The starting design was an 82-residue minibinder against Immunity protein 10 from Actinomycetes.

Target sequence, possibly a single domain: MTIKFTAQVVGVEELPDEETLLAGVAEHEDGSGLSLTFMCGLYEPDEQDTALGMDSYCLVTPDQGTAYGGVSEATLQDGVLRVVVAEHDLEALKLDETDIEAGLAVDNESVEQLRRGLRRILAYGRLDARPAIIRL

Starting binder: MKKGESKKFKAILESPEGKKFKVKVTVKLAMFGIPVVSAPRGSKALIKLDYFEKNLVEEYKGKNVYDIELSNGTKVLLKQIN

The two are predicted to dock like this:
């Protein structure tokens, strides 16, 4: 089965002081309801990041479900963001299904900004954390 | 915590292999109310913490202590300092 929702909000946020890049989609601006948010550092992972398993992007889901890496597919076509996560991350992500589809009810410029943000984030860090299927 | 507010913690991070790192971190809310954990220069704290409600283990002298295990096996102890 597939988790499906309509995202009324997308965002890309670069936080230089926090050295963090975020890009995501949500039903509501305050994060209530369903959402998918990806984040990564602004600089290459260092030795501490690697030792701590923080050398990849992470995915954040409702109720602060969180997993580092583990996205197997990310596609953005025809205003729909499709994300597939690993089964072993379902508990940490607080999800019941691996497949998520978000219909993006936003203007095309916002979709293109999201596309660019996701390209940067999903390429961050360990090569083996990158999704096998990327159509961004 | 509230938008615009930041909280600081002394963090002890322990890898699954038992390596420990001590770092001060700041937590602020980003878009969608997501807590972003950061550390000064050269430390990347991409820790997304479910710490506000589920992981509170102690409130001591008005300051919170959180004990969190990440999905990758890293353990995080946060002791609030402000």
């Amino acid at each position: 089965m597939t988790i499906k929702f309509t995202a009324q909000v997308v965002g890309v946020e670069e936080l230089p002081d926090e050295e963090t890049l975020l890009a995501g989609v949500a039903e509501h601006e305050d994060g209530s309801g369903l959402s998918l948010t990806f984040m990564c550092g602004l600089y290459e992972p260092d030795e501490q990041d690697t030792a701590l398993g923080m050398d990849s992007y992470c995915l954040v889901t409702p109720d602060q479900g969180t997993a580092y890496g583990g996205v197997s597919e990310a596609t953005l076509q025809d205003g729909v963001l499709r994300v597939v996560v690993a089964e072993h991350d379902l508990e940490a992500l607080k999800l019941d299904e691996t497949d998520i589809e978000a219909g993006l009810a936003v203007d095309n410029e916002s979709v293109e900004q999201l596309r660019r943000g996701l390209r940067r984030i999903l390429a961050y860090g360990r090569l083996d954390a990158r999704p096998a299927i990327i159509r961004l | 915590m509230k938008k615009g507010e930041s909280k600081k913690f002394k963090a002890i991070l322990e890898s699954p292999e038992g390596k420990k790192f001590k770092v001060k971190v700041t937590v602020k809310l980003a878009m969608f109310g997501i807590p972003v954990v950061s550390a000064p220069r050269g430390s990347k704290a991409l820790i997304k913490l479910d710490y506000f409600e589920k992981n509170l283990v102690e409130e001591y002298k008005g300051k919170n202590v959180y004990d969190i295990e990440l999905s990758n096996g890293t353990k995080v102890l946060l002791k609030q300092i402000n």

The binder's second and third strands lay against the target's sheet. Binder Met31 sat among target Gly11, Glu13, Leu22 and Ala23, while the loop residue Phe32 covered target Val9, Val10 and Gly24 to Ala26. Binder Ile34 met target Thr37 and Val60. At a second patch, binder Leu13 and Phe21 leaned on the target helix bearing Leu52. All structures and binding outcomes described here were computed, not measured.

## Trial 1: Asn72 and Thr74

Replacing binder asparagine 72 with leucine and threonine 74 with valine was predicted to be deleterious. Both original side chains had hydrogen-bonded to the target backbone around Leu52. The replacements offered only nonpolar contact, which may not have repaid the lost bonds.

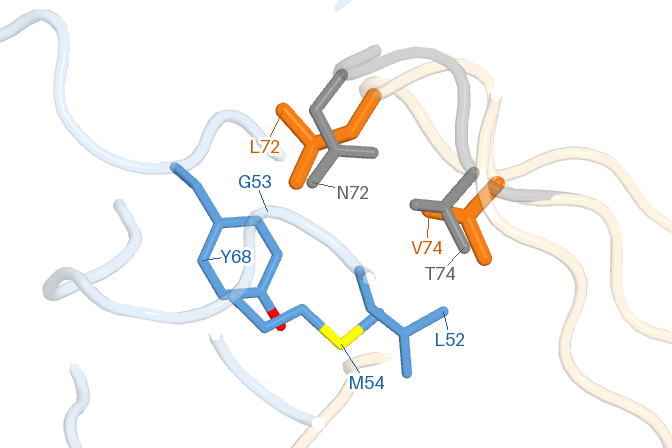
Asparagine 72 to leucine and threonine 74 to valine, with old side chains gray, new ones orange, and target Leu52, Gly53, Met54 and Tyr68 blue. Dashes in these pictures mark polar contacts in a single prediction; the text follows the consensus of the predictions, so the two can differ.

## Trial 2: Leu46

Leucine 46 to tyrosine was predicted to be neutral. The fourth strand kept its backbone hydrogen bond to target Tyr68, while the ring reached Thr20 and Met39 and the residue bonded to the Gly41 backbone. The extra contact brought no evident gain, and the starting design remained the running best.

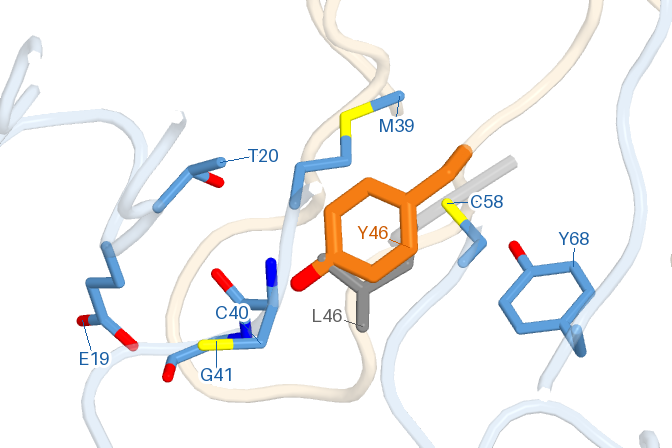
Leucine 46 to tyrosine, with target Thr20, Met39, Gly41 and Tyr68.

## Trial 3: Phe21 and Ile47

Together, phenylalanine 21 to arginine and isoleucine 47 to valine were predicted to diminish binding. Arginine retained target Gln48 but gave up Ala51 and Leu52, and the shorter valine hardly reached target Met54. Either loss of hydrophobic cover could have been responsible.

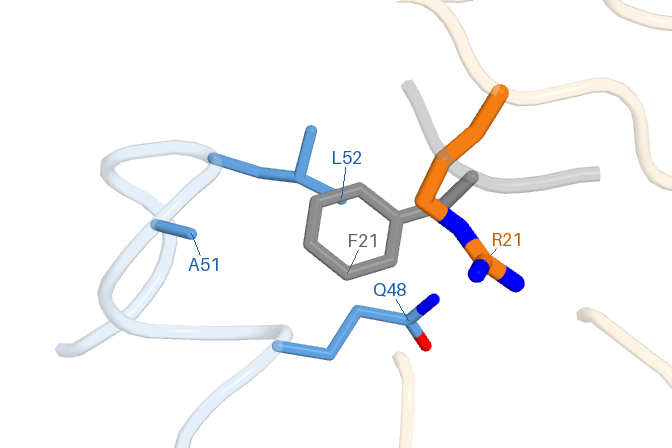
Phenylalanine 21 to arginine, beside target Gln48, Ala51 and Leu52.

## Trial 4: Lys28

Lysine 28 to asparagine was predicted to be tolerated, though it was not kept. A hydrogen bond to target Glu18 took the place of a salt bridge, suggesting that a neutral polar partner sufficed for this carboxylate.

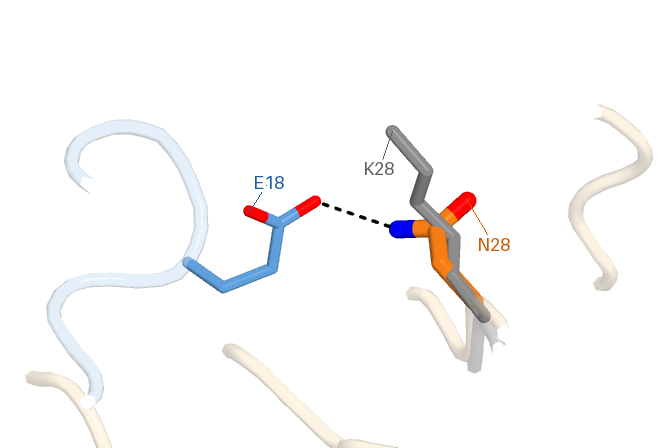
Lysine 28 to asparagine, next to target Glu18.

## Trial 5: Ser15 and Met31

Serine 15 to phenylalanine with methionine 31 to arginine was predicted to be severely damaging. Binder Phe15 met target Ala51. Arg31 formed a salt bridge with target Glu29 but lost Gly11, Leu22, Ala23 and the backbone hydrogen bond to Glu13. A charge probably suited this largely nonpolar site poorly, although binder Phe21 also lost contact with target Gln48 and Leu52.

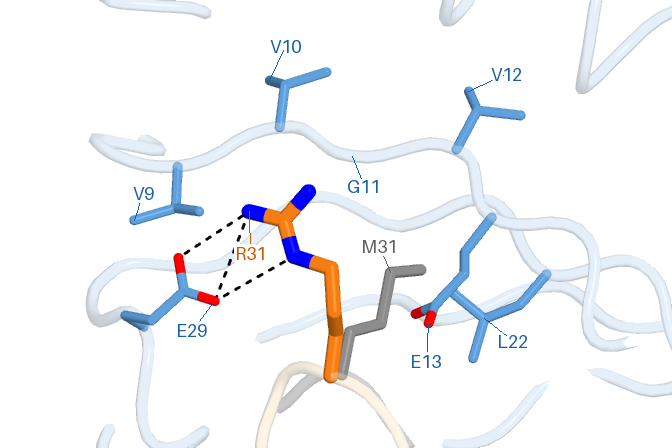
Methionine 31 to arginine, among target Gly11, Glu13, Leu22 and Glu29.

## Trial 6: Glu17 and Leu49

Glutamate 17 to proline and leucine 49 to phenylalanine were jointly predicted to be deleterious. The originals had only grazed the target, and neither replacement held a lasting contact. Binder Phe21 came away from target Gln48 and Ala51, perhaps because proline reshaped the nearby loop.

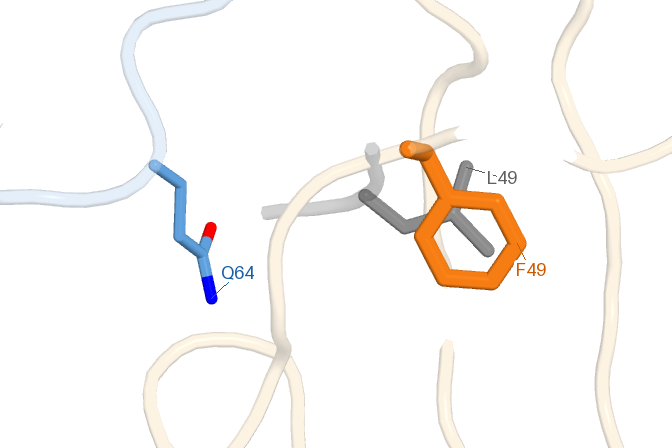
Leucine 49 to phenylalanine, near target Gln64.

## Trial 7: Phe32 and Asn72

Phenylalanine 32 to asparagine, paired with asparagine 72 to valine, was predicted to diminish binding. Small, polar Asn32 merely skimmed the nonpolar patch that the ring had covered. Val72 rested on target Tyr68 without the former bonds to the Leu52 and Gly53 backbone. The binder also shifted, so the cost could have arisen in several places.

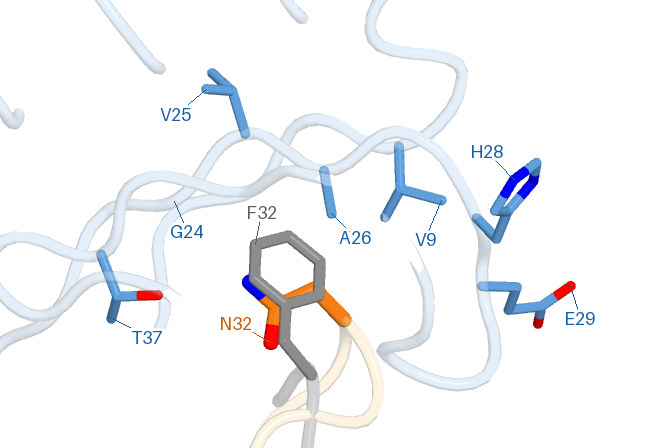
Phenylalanine 32 to asparagine, with target Val9, Gly24, Val25 and Ala26.

## Trial 8: Phe32 and Asn72

The combination of phenylalanine 32 to tyrosine and asparagine 72 to phenylalanine was predicted to be damaging. Tyrosine preserved most of the ring's contacts and hydrogen-bonded to target Thr37. Phe72 traded bonds to the target backbone for contact with Met54, Thr66 and Tyr68. That trade was a plausible cause, but the added hydroxyl could not be excluded.

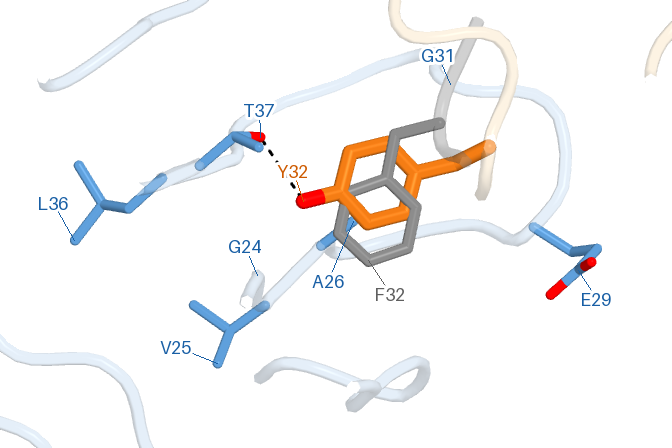
Phenylalanine 32 to tyrosine, with target Gly24, Ala26, Glu29 and Thr37.

## Trial 9: Lys48

Lysine 48 to asparagine was predicted to be neutral and was not adopted. Where lysine had brushed the surface, the amide hydrogen-bonded to target Gln64 and Thr66. Such bonds replace bonds to water, which may explain the lack of gain.

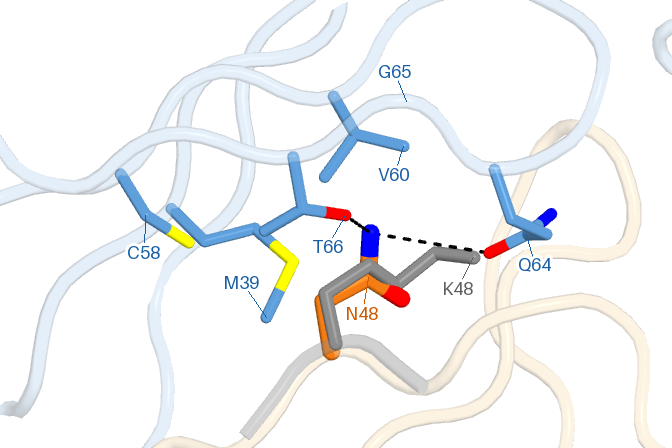
Lysine 48 to asparagine, near target Val60, Gln64 and Thr66.

## Trial 10: Ile34

Shortening isoleucine 34 to valine was predicted to be tolerated. Valine still reached target Thr37 and Val60, so the extra carbon seemed dispensable. The running best kept isoleucine.

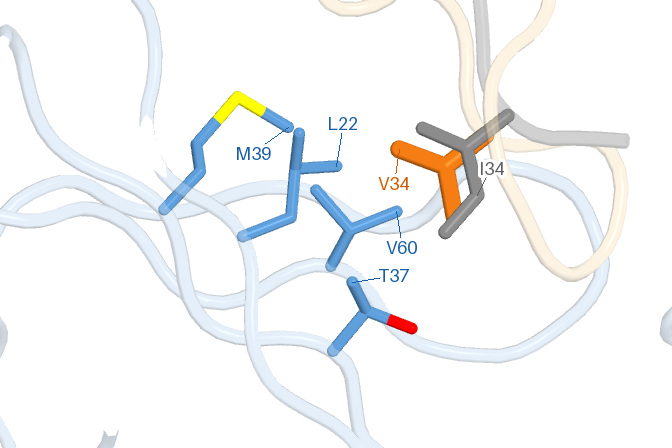
Isoleucine 34 to valine, facing target Thr37 and Val60.

## Trial 11: Phe32 and Leu46

Phenylalanine 32 to proline plus leucine 46 to serine was predicted to diminish binding sharply. Proline left the patch around target Val9 uncovered, and neighbouring binder Met31 lost its backbone hydrogen bond to target Glu13. Ser46 touched target Met39 and Val60 but lacked the backbone bond to Tyr68. Proline may have distorted the loop, though its share was not isolated.

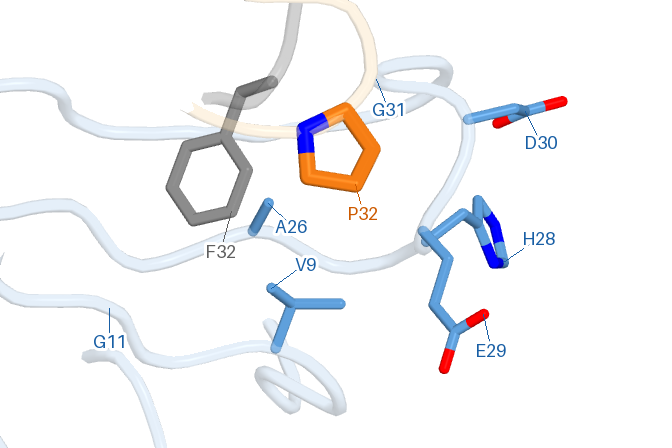
Phenylalanine 32 to proline, with target Val9, Ala26, Glu29 and Gly31.

## Trial 12: Lys44

Lysine 44 to arginine was predicted to be neutral. Unlike the loosely placed lysine, arginine formed a salt bridge with target Glu19 and hydrogen bonds to Glu19, Thr20 and Tyr68. These contacts did not explain the unchanged outcome, and lysine stayed.

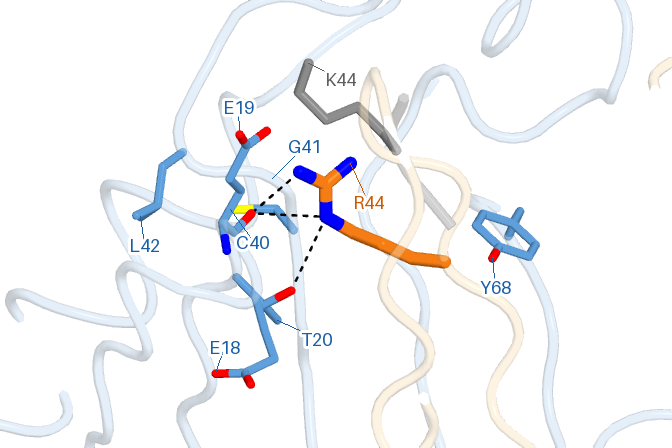
Lysine 44 to arginine near target Glu19, Thr20 and Tyr68, with the old binder laid onto the new pose.

## Trial 13: Met31 and Arg41

Methionine 31 to isoleucine and arginine 41 to lysine were together predicted to be beneficial, and both entered the running best. Ile31 kept target Gly11, Glu13 and Leu22, including the backbone hydrogen bond, while position 41 remained peripheral. Elsewhere, binder Val36 gained target Leu15, and binder Ser71 bonded to the target's Thr66 backbone. A β-branched residue may have steadied the second strand, but neither replacement was tested alone.

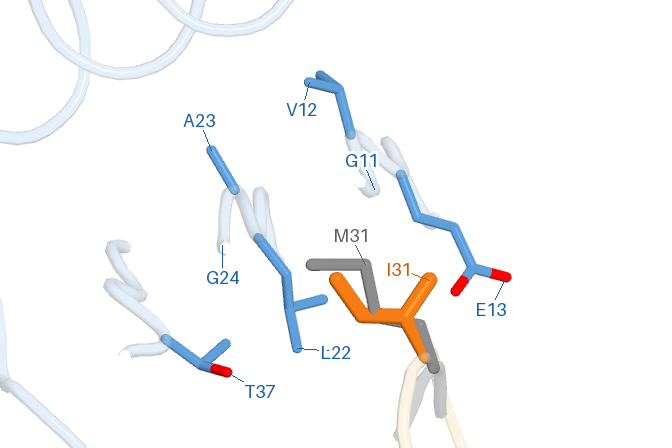
Methionine 31 to isoleucine, among target Gly11, Glu13, Leu22 and Ala23.

## Trial 14: Leu49

On the new running best, leucine 49 to lysine was predicted to be deleterious. This helix position went from no lasting contact to a glancing one with target Asp63 and Gln64. Farther away, binder Lys28 lost its salt bridge to target Glu18, hinting at an indirect effect on the fold or its placement.

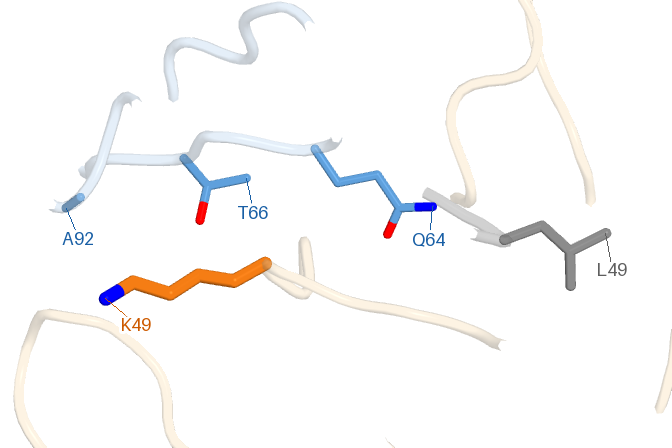
Leucine 49 to lysine near target Gln64, Thr66 and Ala92, with the old binder superimposed on the new pose.

## Trial 15: Pro35

Proline 35 to phenylalanine was predicted to boost binding greatly and was carried forward. Neither residue held steady contact with the target in this comparison, so direct interaction did not explain the gain. The binder repositioned, bringing its Ser15 onto target Leu52 and its Ile31 onto Ala23, and bonding its Ser38 to the Glu18 backbone. Binder Asn72 lost its bond to target Leu52. Proline lacks a backbone NH and fits strands poorly, so its removal may have let the third strand settle.

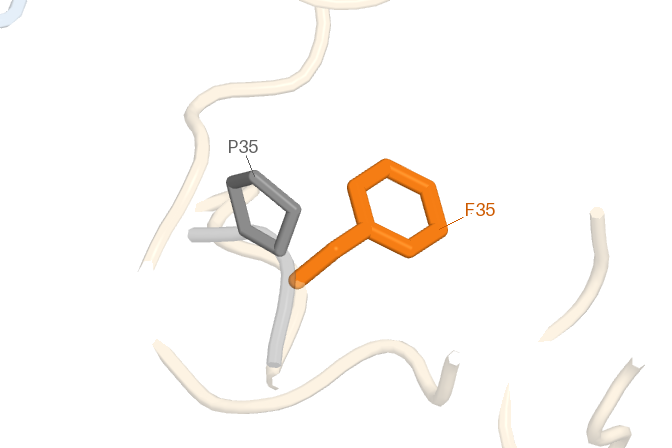
Proline 35 to phenylalanine, with no target residue close enough to draw.

## Trial 16: Phe32 and Ile34

Phenylalanine 32 to leucine with isoleucine 34 to methionine was predicted to be tolerated, leaving the running best unchanged. Leucine held target Val9 and Gly24 while giving up Val25 and Ala26, and methionine retained Thr37 and Val60. Hydrophobic character seemed to matter more here than exact shape.

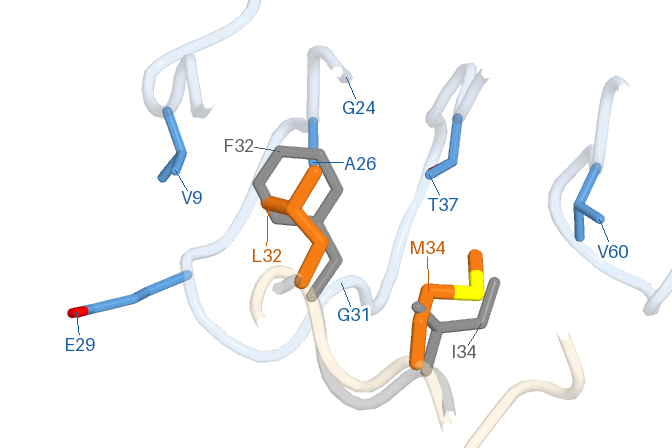
Phenylalanine 32 to leucine and isoleucine 34 to methionine, with target Val9, Gly24, Thr37 and Val60.

## Trial 17: Gly33

Glycine 33 to aspartate was predicted to be neutral and was not retained. Glycine had scarcely met the target, whereas aspartate lay against the like charge of target Asp30. Water around these loops may have screened the repulsion.

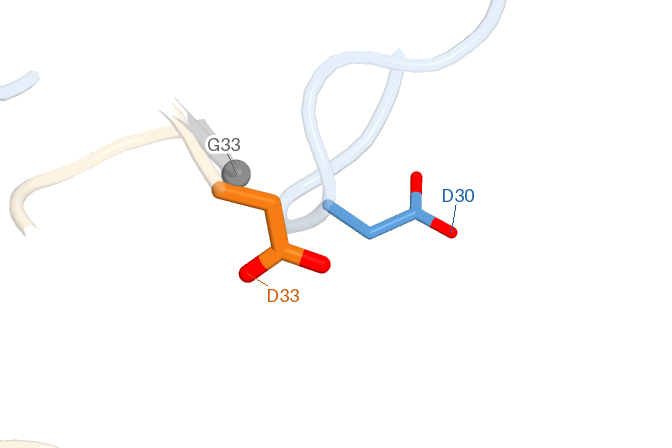
Glycine 33 to aspartate, beside target Asp30.

## Trial 18: Lys48 and Tyr51

Lysine 48 to phenylalanine and tyrosine 51 to threonine were predicted to be strongly deleterious as a pair. Phe48 added contact with target Met39 but lost the backbone hydrogen bond to Gln64. Thr51 hydrogen-bonded to that glutamine, where tyrosine had rested against it. The binder moved and shed the contacts gained in trial 15, which may account for the large cost.

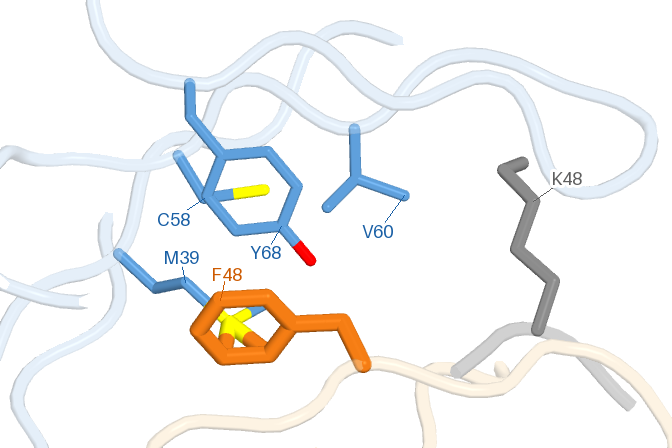
Lysine 48 to phenylalanine near target Met39 and Val60, with the old binder overlaid on the new pose.

## Trial 19: Ala45

Alanine 45 to methionine was predicted to be neutral, and alanine stayed. The longer side chain settled against target Met54, which alanine had only approached. Binder Lys44, Lys48 and Leu70 each lost contact elsewhere, possibly cancelling the benefit.

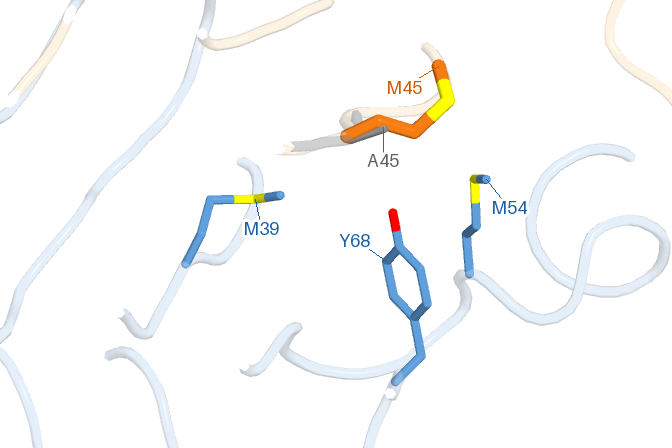
Alanine 45 to methionine, with target Met39, Met54 and Tyr68.

## What the target wants

The best design overall came from trial 15 and was predicted to bind far better than the start. It carried methionine 31 to isoleucine, proline 35 to phenylalanine and arginine 41 to lysine.

Final binder: MKKGESKKFKAILESPEGKKFKVKVTVKLAIFGIFVVSAPKGSKALIKLDYFEKNLVEEYKGKNVYDIELSNGTKVLLKQIN

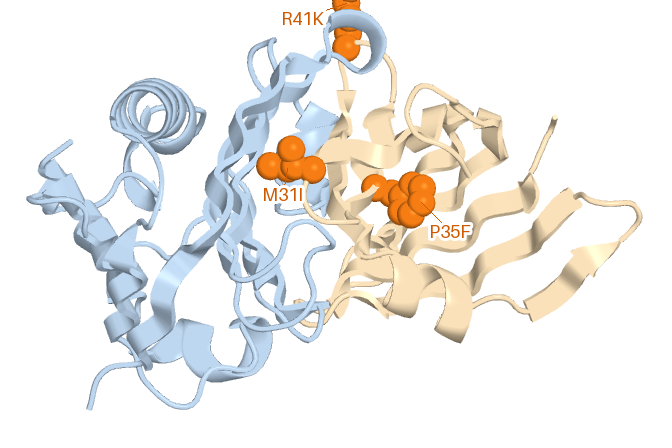
The final complex, with the target pale blue, the binder pale orange and the side chains that differ from the start as orange spheres.

The predictions favored hydrophobic side chains against the target's sheet. Binder position 31 suited isoleucine or methionine, with its backbone bonded to target Glu13. Position 32 accepted phenylalanine or leucine over target Val9 and Gly24, and position 34 accepted isoleucine, valine or methionine against Thr37 and Val60. The clearest single gain came from phenylalanine in place of proline at binder position 35, apparently through the binder's own structure.

Around this core, the favored design kept binder Phe21 on the target helix, a polar residue at 28 facing target Glu18, and binder Lys48 and Tyr51 against target Gln64. Position 48 also tolerated asparagine in the starting design. Extra polar contacts from binder positions 44, 46 and 48 brought no predicted advantage.

The predictions disfavored lysine in place of binder Leu49. They also went against arginine at 21 or 31, asparagine, tyrosine or proline at 32, hydrophobic residues at 72, and phenylalanine at 48 with threonine at 51, although each of those warnings came from paired replacements.